The target is a DUF4926 domain-containing protein from Cyanobacteriota.

Target sequence: MIKPELFDLVELLINLPEAKQFVGSQGTIVECFDNGKYEVEFSNEEGETIALCTLSEKEFIVVWQAKTKTWLSVSERL

Starting antibody Fv, with VH and VL each numbered sequentially: VH: EVQLVESGGGLVQPGGSLRLSCAASGFRFRVYVMHWVRQAPGQGLEWVAYIKIVDGTTSYADSVKGRFTISADTSKNTAYLQMNSLRAEDTAVYYCARHKQYFPNPAAAGAFRYWGQGTLVTVSS VL: DIQMTQSPSSLSASVGDRVTITCRASQSIGNYLAWYQQKPGKAPKLLIYSASTLKSGVPSRFSGSRSGTDFTLTISSLQPEDFATYYCQQYNELYNEYTFGQGTKVEIK

The predicted pose of the binder on its target:
């Protein structure tokens, strides 16, 4: 189980229609709150900011760990 | 709507001081590296300093070391450049810029995609 | 310290001309090179990153290439809106500085 950390890249597991983000959209964790919530900055493939959303851990998976600079395999994501 | 807005420029005597501000909006400041870049009249771009917001790590061009201090206030999403012991050669338009500190493709993330409009500093007797 | 030597300092060309601007790094910077366009009174705009990748929305007449520490910006068919000053910049994080070339002013004849 990968605990989400600041700077990690995450992939959305739900649709967020008001932010125009959908399952599979990717974003960077920009804040980790004490209540178990995370602020995620969604970006295009060039890293340009599209949207900011507050999410719970169950609403996304970590796909890239910033501290190791590694992409996670499918088994590590689950 | 990422925006960077510089302020605090003006006319100052040699040996004087100014503090520039770069107010950021439309993104979360903490995960970025903020830069100052200056351009003297009719001259090219010169990188001045950066600050890595998350841990406060800074770096300076040799031309400004010991005289300029870059800092940030994350609660205000604002970076600052404190300029002391100003010289005539510090006369320039000062731009702020940003890059995202961590991303799977650092070559894409490290380029300066957003710049402020600049603020003019004139150091003259 | 990384030096970026850009040439020429200025050039004059006609609409439709092929324009080439070069930039040489004093040490290896990998592909961490960007090209910016700046028009009078405006902030620079990113054109190319990673030596050869066009930023979204940049016309395909712009291209970048690398050979070792030598980098090239090419405008295949110069347009009136391409009248500007162009800068290269190294941004390899290993060097803790973000060095610009001195610029190339492109004037239309």
């Amino acid at each position: 189980m990968i605990k989400p950390e600041l700077f990690d890249l995450v992939e959305l597991l739900i649709n967020l229609p008001e932010a125009k983000q959908f399952v599979g959209s990717q974003g960077t964790i920009v804040e980790c709150f004490d209540n178990g919530k995370y602020e995620v900055e969604f970006s295009n493939e060039e890293g340009e900011t599209i949207a900011l959303c507050t999410l719970s851990e169950k609403e996304f998976i970590v796909v890239w760990q910033a501290k190791t600079k590694t992409w996670l395999s499918v088994s590590e994501r689950l | 709507e990422v925006q960077l807005v510089e302020s605090g420029g003006g006319l100052v005597q040699p040996g004087g001081s100014l503090r520039l501000s770069c107010a950021a909006s439309g993104f979360r400041f903490r995960v970025y590296v903020m830069h100052w870049v200056r351009q003297a009249p009719g001259q090219g771009l010169e990188w001045v300093a950066y600050i890595k917001i998350v841990d406060g790590t800074t770096s300076y061009a040799d031309s400004v070391k010991g005289r300029f201090t870059i800092s940030a206030d994350t609660s205000k999403n604002t970076a600052y450049l404190q300029m002391n012991s100003l010289r005539a050669e510090d006369t320039a338009v000062y731009y702020c810029a940003r890059h995202k500190q961590y991303f799977p493709n650092p070559a894409a993330a490290g380029a300066f995609r957003y710049w402020g409009q600049g603020t003019l500093v004139t150091v003259s007797s | 310290d990384i030096q970026m030597t850009q040439s020429p300092s200025s050039l004059s060309a006609s609409v439709g001309d092929r324009v080439t601007i070069t930039c040489r790094a004093s040490q290896s910077i990998g592909n961490y090179l960007a090209w910016y366009q700046q028009k009078p009174g405006k902030a620079p705009k990113l054109l190319i990153y990673s030596a050869s990748t066009l930023k979204s929305g940049v016309p395909s007449r712009f291209s970048g290439s690398r050979s070792g520490t030598d980098f090239t910006l090419t405008i295949s068919s110069l347009q009136p809106e391409d009248f500007a000053t162009y800068y290269c910049q190294q941004y390899n994080e290993l060097y803790n500085e973000y060095t610009f070339g001195q610029g190339t002013k492109v004037e239309i004849k």

All structures and changes in binding described here are computed predictions, and none has been checked by measurement.

## Trial 1: VH G26A/V31I and VL S56R

The starting Fv is the first template, the best design so far. Its VH G26 grazes target T49 and L52, VH V31 rests on target F7 and V30, and the VL S56 backbone hydrogen-bonds to target E46. Together the swaps are predicted to be neutral and are not kept. I31 adds target T28, while R56 loses the hydrogen bond, so the effects may cancel.

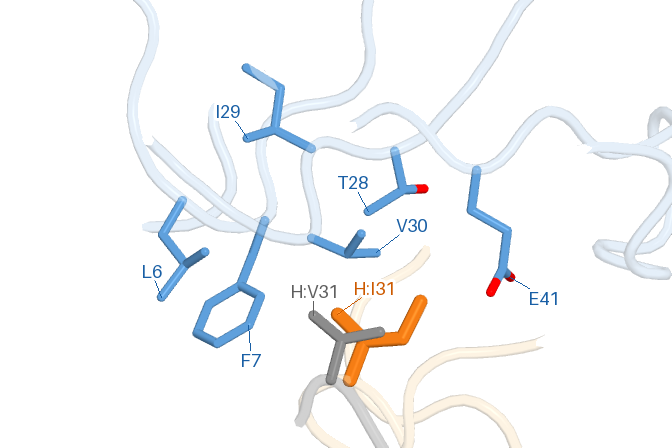
VH V31I near target F7, T28 and V30, with the old side chain gray, the new one orange and target residues blue. Dashes in these pictures mark polar contacts in a single prediction; some don't hold up in repeat predictions, and the text doesn't count them.

## Trial 2: VL Y49R

Framework residue VL Y49 lies against target E46 and hydrogen-bonds to it. With arginine, predicted affinity is about unchanged, and the template stays. R49 forms a salt bridge to E46, apparently an even trade.

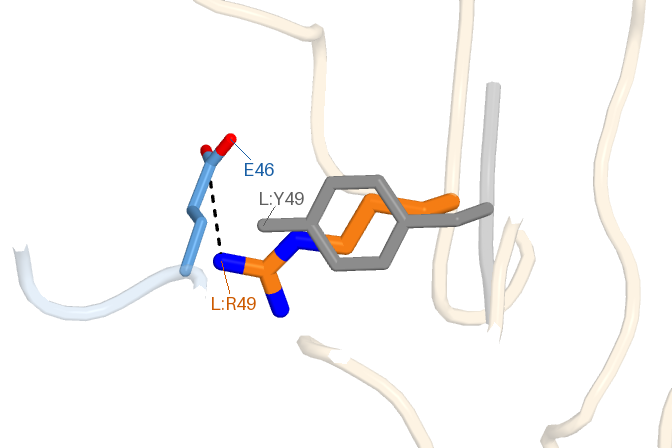
VL Y49R beside target E46.

## Trial 3: VH R28D/Y32W/F103I

VH R28 forms a salt bridge with target E39, VH Y32 hydrogen-bonds to target E41 and T49, and VH F103 meets target E45 and G47. Predicted affinity falls. The model finds no reliable binding arrangement; aspartate facing E39 is a plausible cause, though not an isolated one.

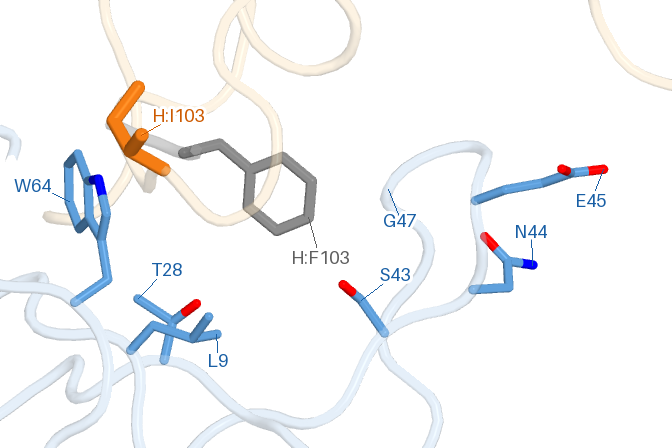
VH F103I with target E45, G47 and W64.

## Trial 4: VL E93Y

In CDR-L3, VL E93 pairs with target K69. The swap gives a predicted loss. Tyrosine only brushes the lysine and cannot complement its charge, which probably matters, although contacts also shift around VH Y32.

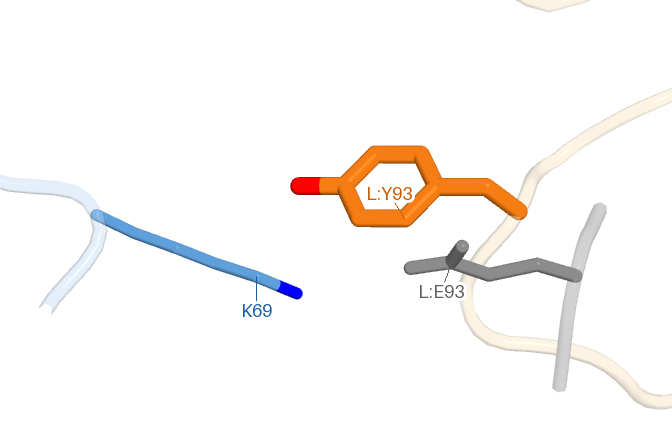
VL E93Y beside target K69.

## Trial 5: VH R28F/Y102L/A108K

VH R28 touches target V30, E39 and L52, VH Y102 spans target F7, W64, A66 and K69, and VH A108 skims target E46. The combination is predicted to be deleterious. F28 gives up the salt bridge, L102 retains only F7, and K108 finds no lasting partner. Both lost charge pairing and reduced coverage may contribute.

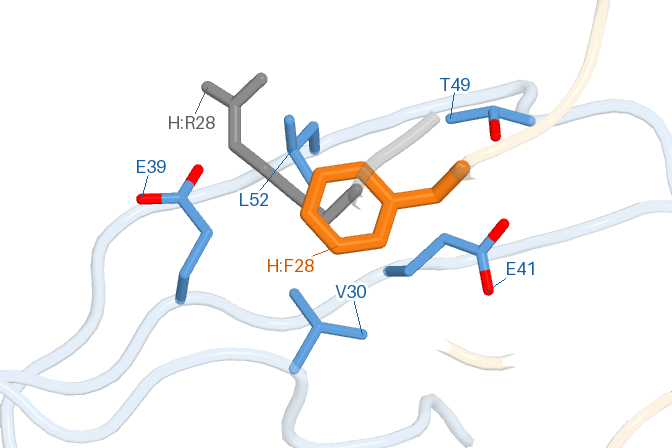
VH R28F with target V30, E39 and L52.

## Trial 6: VH Y32F/K100S/Y114K

VH Y32 hydrogen-bonds to target E41 and T49, VH K100 engages target T28 and E41, and VH Y114 grazes target E48. Predicted affinity is lower. The complex cannot be modelled with confidence, perhaps because E41 loses both a hydroxyl and a positive charge.

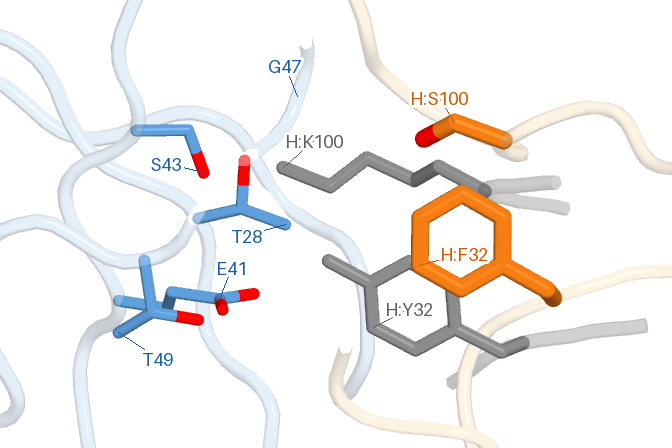
VH Y32F/K100S around target T28, E41 and T49.

## Trial 7: VH R30G

In CDR-H1, VH R30 leans on target L6 and pairs with target E31. The swap is predicted to be neutral and is not adopted. Glycine keeps only a faint contact with target F7, suggesting that this template can spare the arginine.

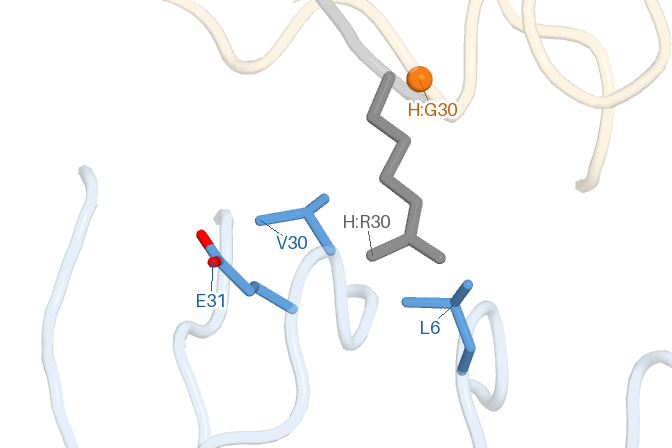
VH R30G near target L6 and E31.

## Trial 8: VH F103L/P104W/A108I

Within CDR-H3, VH F103 contacts target E45 and G47, VH P104 sits on target L9, W64 and W71, and VH A108 skims target E46. Predicted affinity rises, making this the template. L103 grazes W64, W104 covers L9 and W64, and I108 presses against E46. VH K100 also gains hydrogen bonds to target S43 and the G47 backbone. The loop may fit better as a whole, but no single swap can be credited.

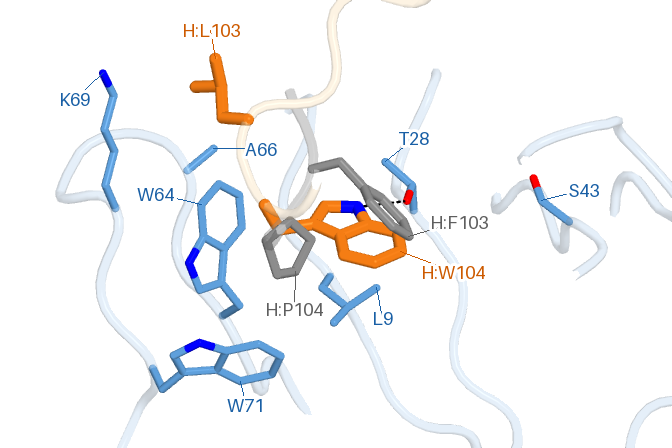
VH F103L/P104W near target L9, W64 and W71.

## Trial 9: VH L103F/W104P/I108L

VH L103 and W104 meet target W64, W104 also covers target L9, and VH I108 contacts target E46. The result is a predicted loss. L108 keeps the E46 contact and P104 regains target W71, so the contacts offer little explanation. The template's leucine and tryptophan may simply fill this surface better.

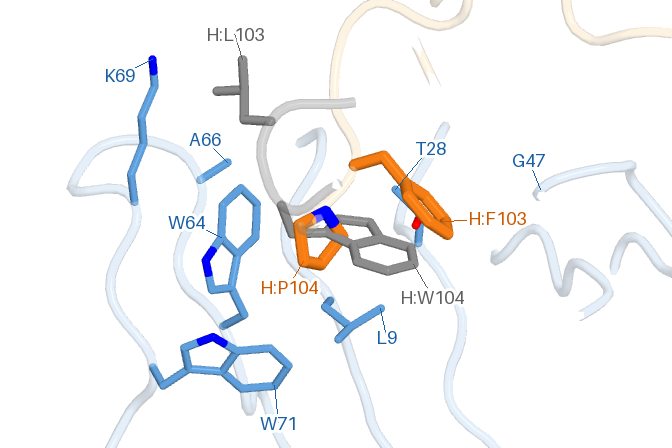
VH L103F/W104P near target L9, W64 and W71.

## Trial 10: VH R30S

VH R30 still forms its salt bridge with target E31. With serine, predicted affinity falls. S30 only brushes target V30. Losing the bridge cannot be the whole explanation, since glycine was tolerated in the earlier template; the altered context may matter.

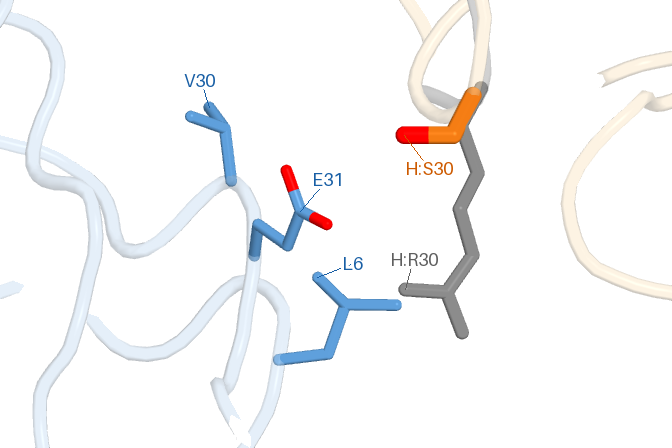
VH R30S near target V30 and E31.

## Trial 11: VH Y114I

At the end of CDR-H3, VH Y114 makes light contact with target E48. Isoleucine is predicted to be deleterious. It has no persistent target contact and lacks the reach and hydroxyl that may suit tyrosine to a glutamate neighbor.

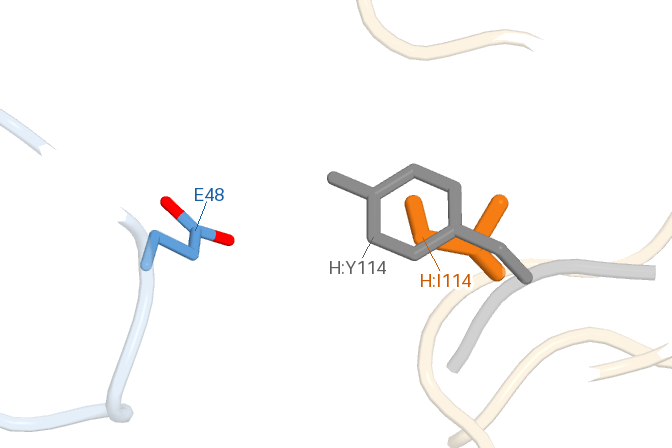
VH Y114I near target E48.

## Trial 12: VH R28K

VH R28 now forms salt bridges with target E31 and E39. Lysine brings a predicted gain and enters the template. It keeps both bridges and settles against target V30 and E31, while VH R30 loses its own bridge to E31. The slimmer cation probably fits this acidic site more closely.

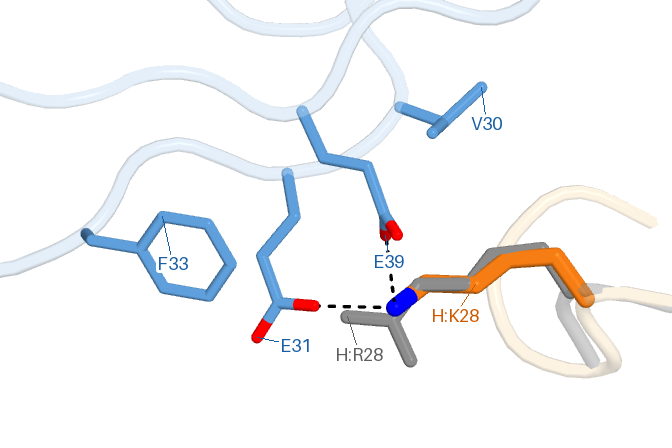
VH R28K with target V30, E31 and E39.

## Trial 13: VH K100Q

VH K100 pairs with target E41 and hydrogen-bonds to target S43 and the G47 backbone. Predicted affinity is lower with glutamine. Q100 holds only a hydrogen bond to E41, and new bonds from VH Y32 evidently do not compensate. The site seems to need the positive charge.

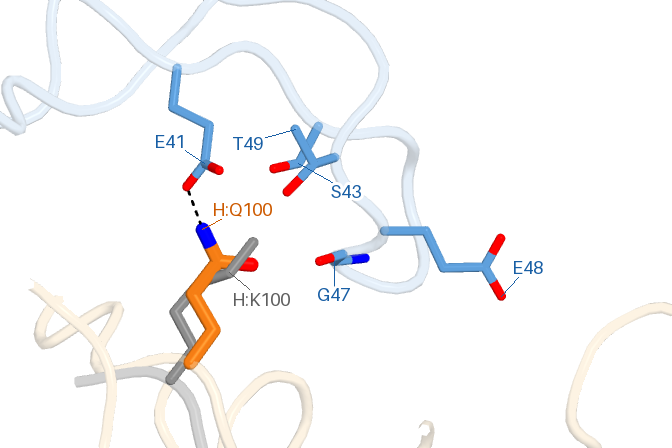
VH K100Q among target E41, S43 and G47.

## Trial 14: VH L103E/R113F and VL L54A

VH L103 rests on target W64, VH R113 lies along target E46 and hydrogen-bonds to its backbone, and VL L54 grazes E46. The swaps produce a predicted loss. The Fv shifts on the target, E103 scarcely reaches W64, and F113 touches E46 without the hydrogen bond. Adding an acid and removing a base probably suits this acidic surface poorly.

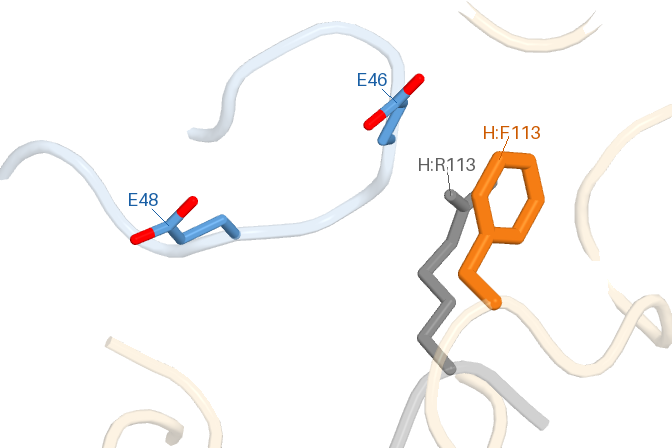
VH R113F near target E46 and E48.

## Trial 15: VH A109F

VH A109, in CDR-H3, has no lasting contact with the target. Phenylalanine is predicted to be beneficial and joins the template. Its ring lies against target S43 and G47, and VH Y102 gains contact with target F7 and V30. These small target residues probably leave room for a flat ring.

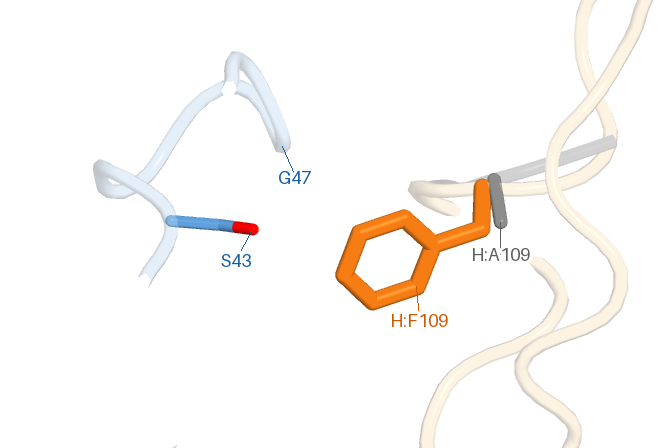
VH A109F beside target S43 and G47.

## Trial 16: VH H99T/W104P/F109P

VH H99 makes no stable target contact, VH W104 covers target L9 and W64 and hydrogen-bonds to target T28, and VH F109 lies on target S43 and G47. Predicted affinity falls. P104 reaches target W64 and W71 but loses L9 and T28, while T99 and P109 stay clear of the target. Removing the aromatic rings is the likely cost, though prolines could also reshape the loop.

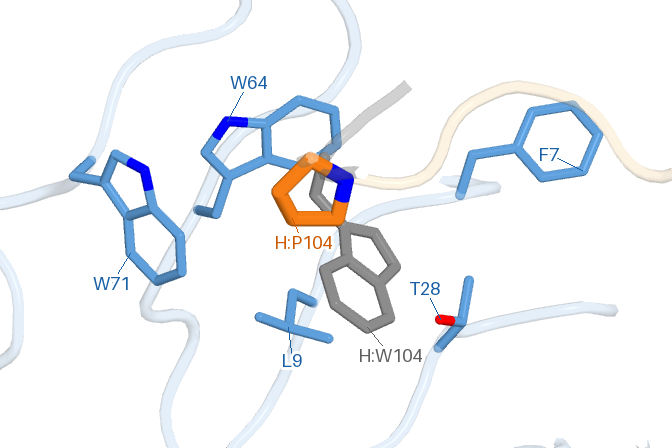
VH W104P with target L9, T28, W64 and W71.

## Trial 17: VH I108E

VH I108 lightly touches target E45, E46 and G47. Glutamate causes a large predicted loss. E108 only grazes E45, and neighboring VH F109 loses target S43. Repulsion from this acidic loop is the likely reason.

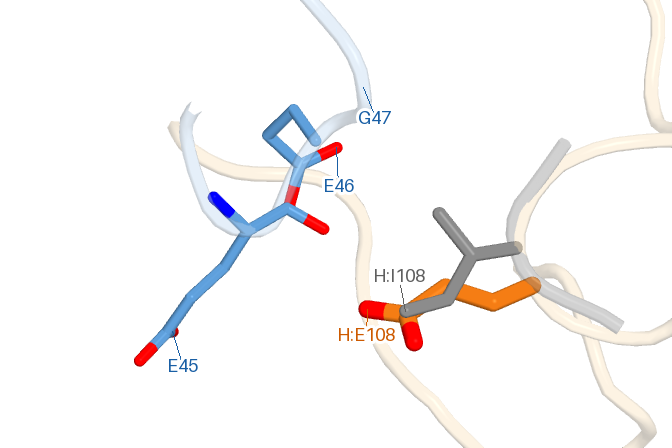
VH I108E beside target E45, E46 and G47.

## Trial 18: VH V31I/G110L/A111I

VH V31 rests on target F7 and V30, while VH G110 and A111 have no steady partners on the target. Predicted affinity is higher, and the swaps are kept. I31 touches the same residues, and L110 and I111 remain out of contact. VH R113 regains its packing against target E46, and VL E93 its bridge to target K69. The bulkier residues may support the CDR-H3 conformation, but the contacts do not establish this.

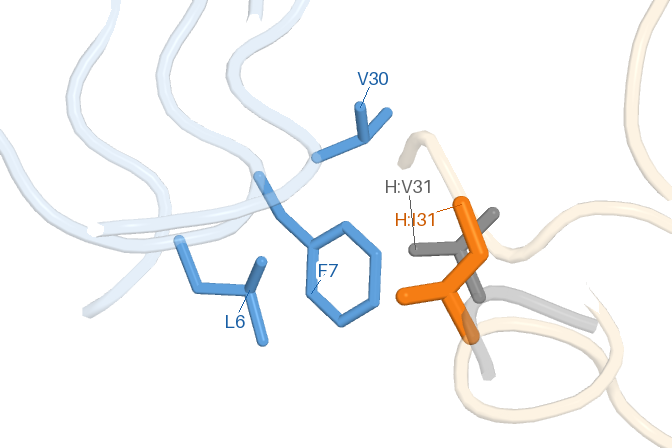
VH V31I near target F7 and V30.

## The resulting design

The best design overall comes from trial 18 and carries VH R28K/V31I/F103L/P104W/A108I/A109F/G110L/A111I, with VL unchanged. Its interface is modelled with confidence, and its predicted affinity is much higher than that of the starting Fv.

Final sequence: VH: EVQLVESGGGLVQPGGSLRLSCAASGFKFRIYVMHWVRQAPGQGLEWVAYIKIVDGTTSYADSVKGRFTISADTSKNTAYLQMNSLRAEDTAVYYCARHKQYLWNPAIFLIFRYWGQGTLVTVSS VL: DIQMTQSPSSLSASVGDRVTITCRASQSIGNYLAWYQQKPGKAPKLLIYSASTLKSGVPSRFSGSRSGTDFTLTISSLQPEDFATYYCQQYNELYNEYTFGQGTKVEIK

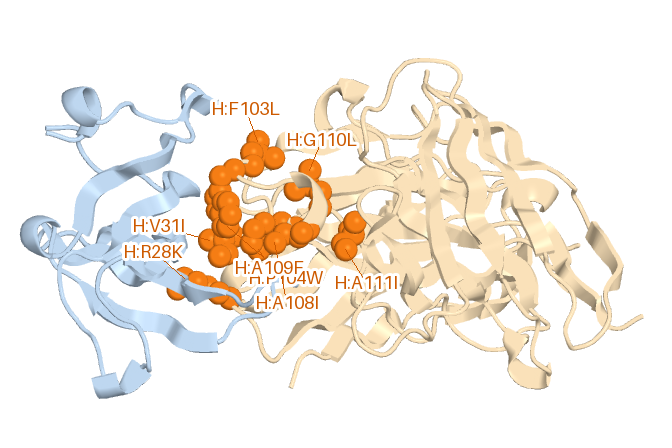
The final complex, with the target pale blue, the binder pale orange and side chains that differ from the start as orange spheres.

## What the target wants

The predictions favor positive charges and hydrogen-bond donors facing the target's glutamates: lysine at VH 28 for E31 and E39, lysine at VH 100 for E41, arginine at VH 113 by E46, and tyrosine at VH 114 for E48. Target K69 instead favors the glutamate at VL 93.

The target's nonpolar surface is best matched by hydrophobic and aromatic side chains. VH I31 and Y102 cover target F7 and V30, VH L103 and W104 share target W64, and W104 extends to target L9. Phenylalanine at VH 109 suits target S43 and G47.

The predictions disfavor, above all, an acid at VH 108 beside target E45 and E46. They also argue against neutralizing VH K100 or VL E93, and against combinations that strip the aromatic rings from VH 102, 104 or 109. Extra positive charge is not enough by itself, as arginine at VL 49 brings no predicted gain.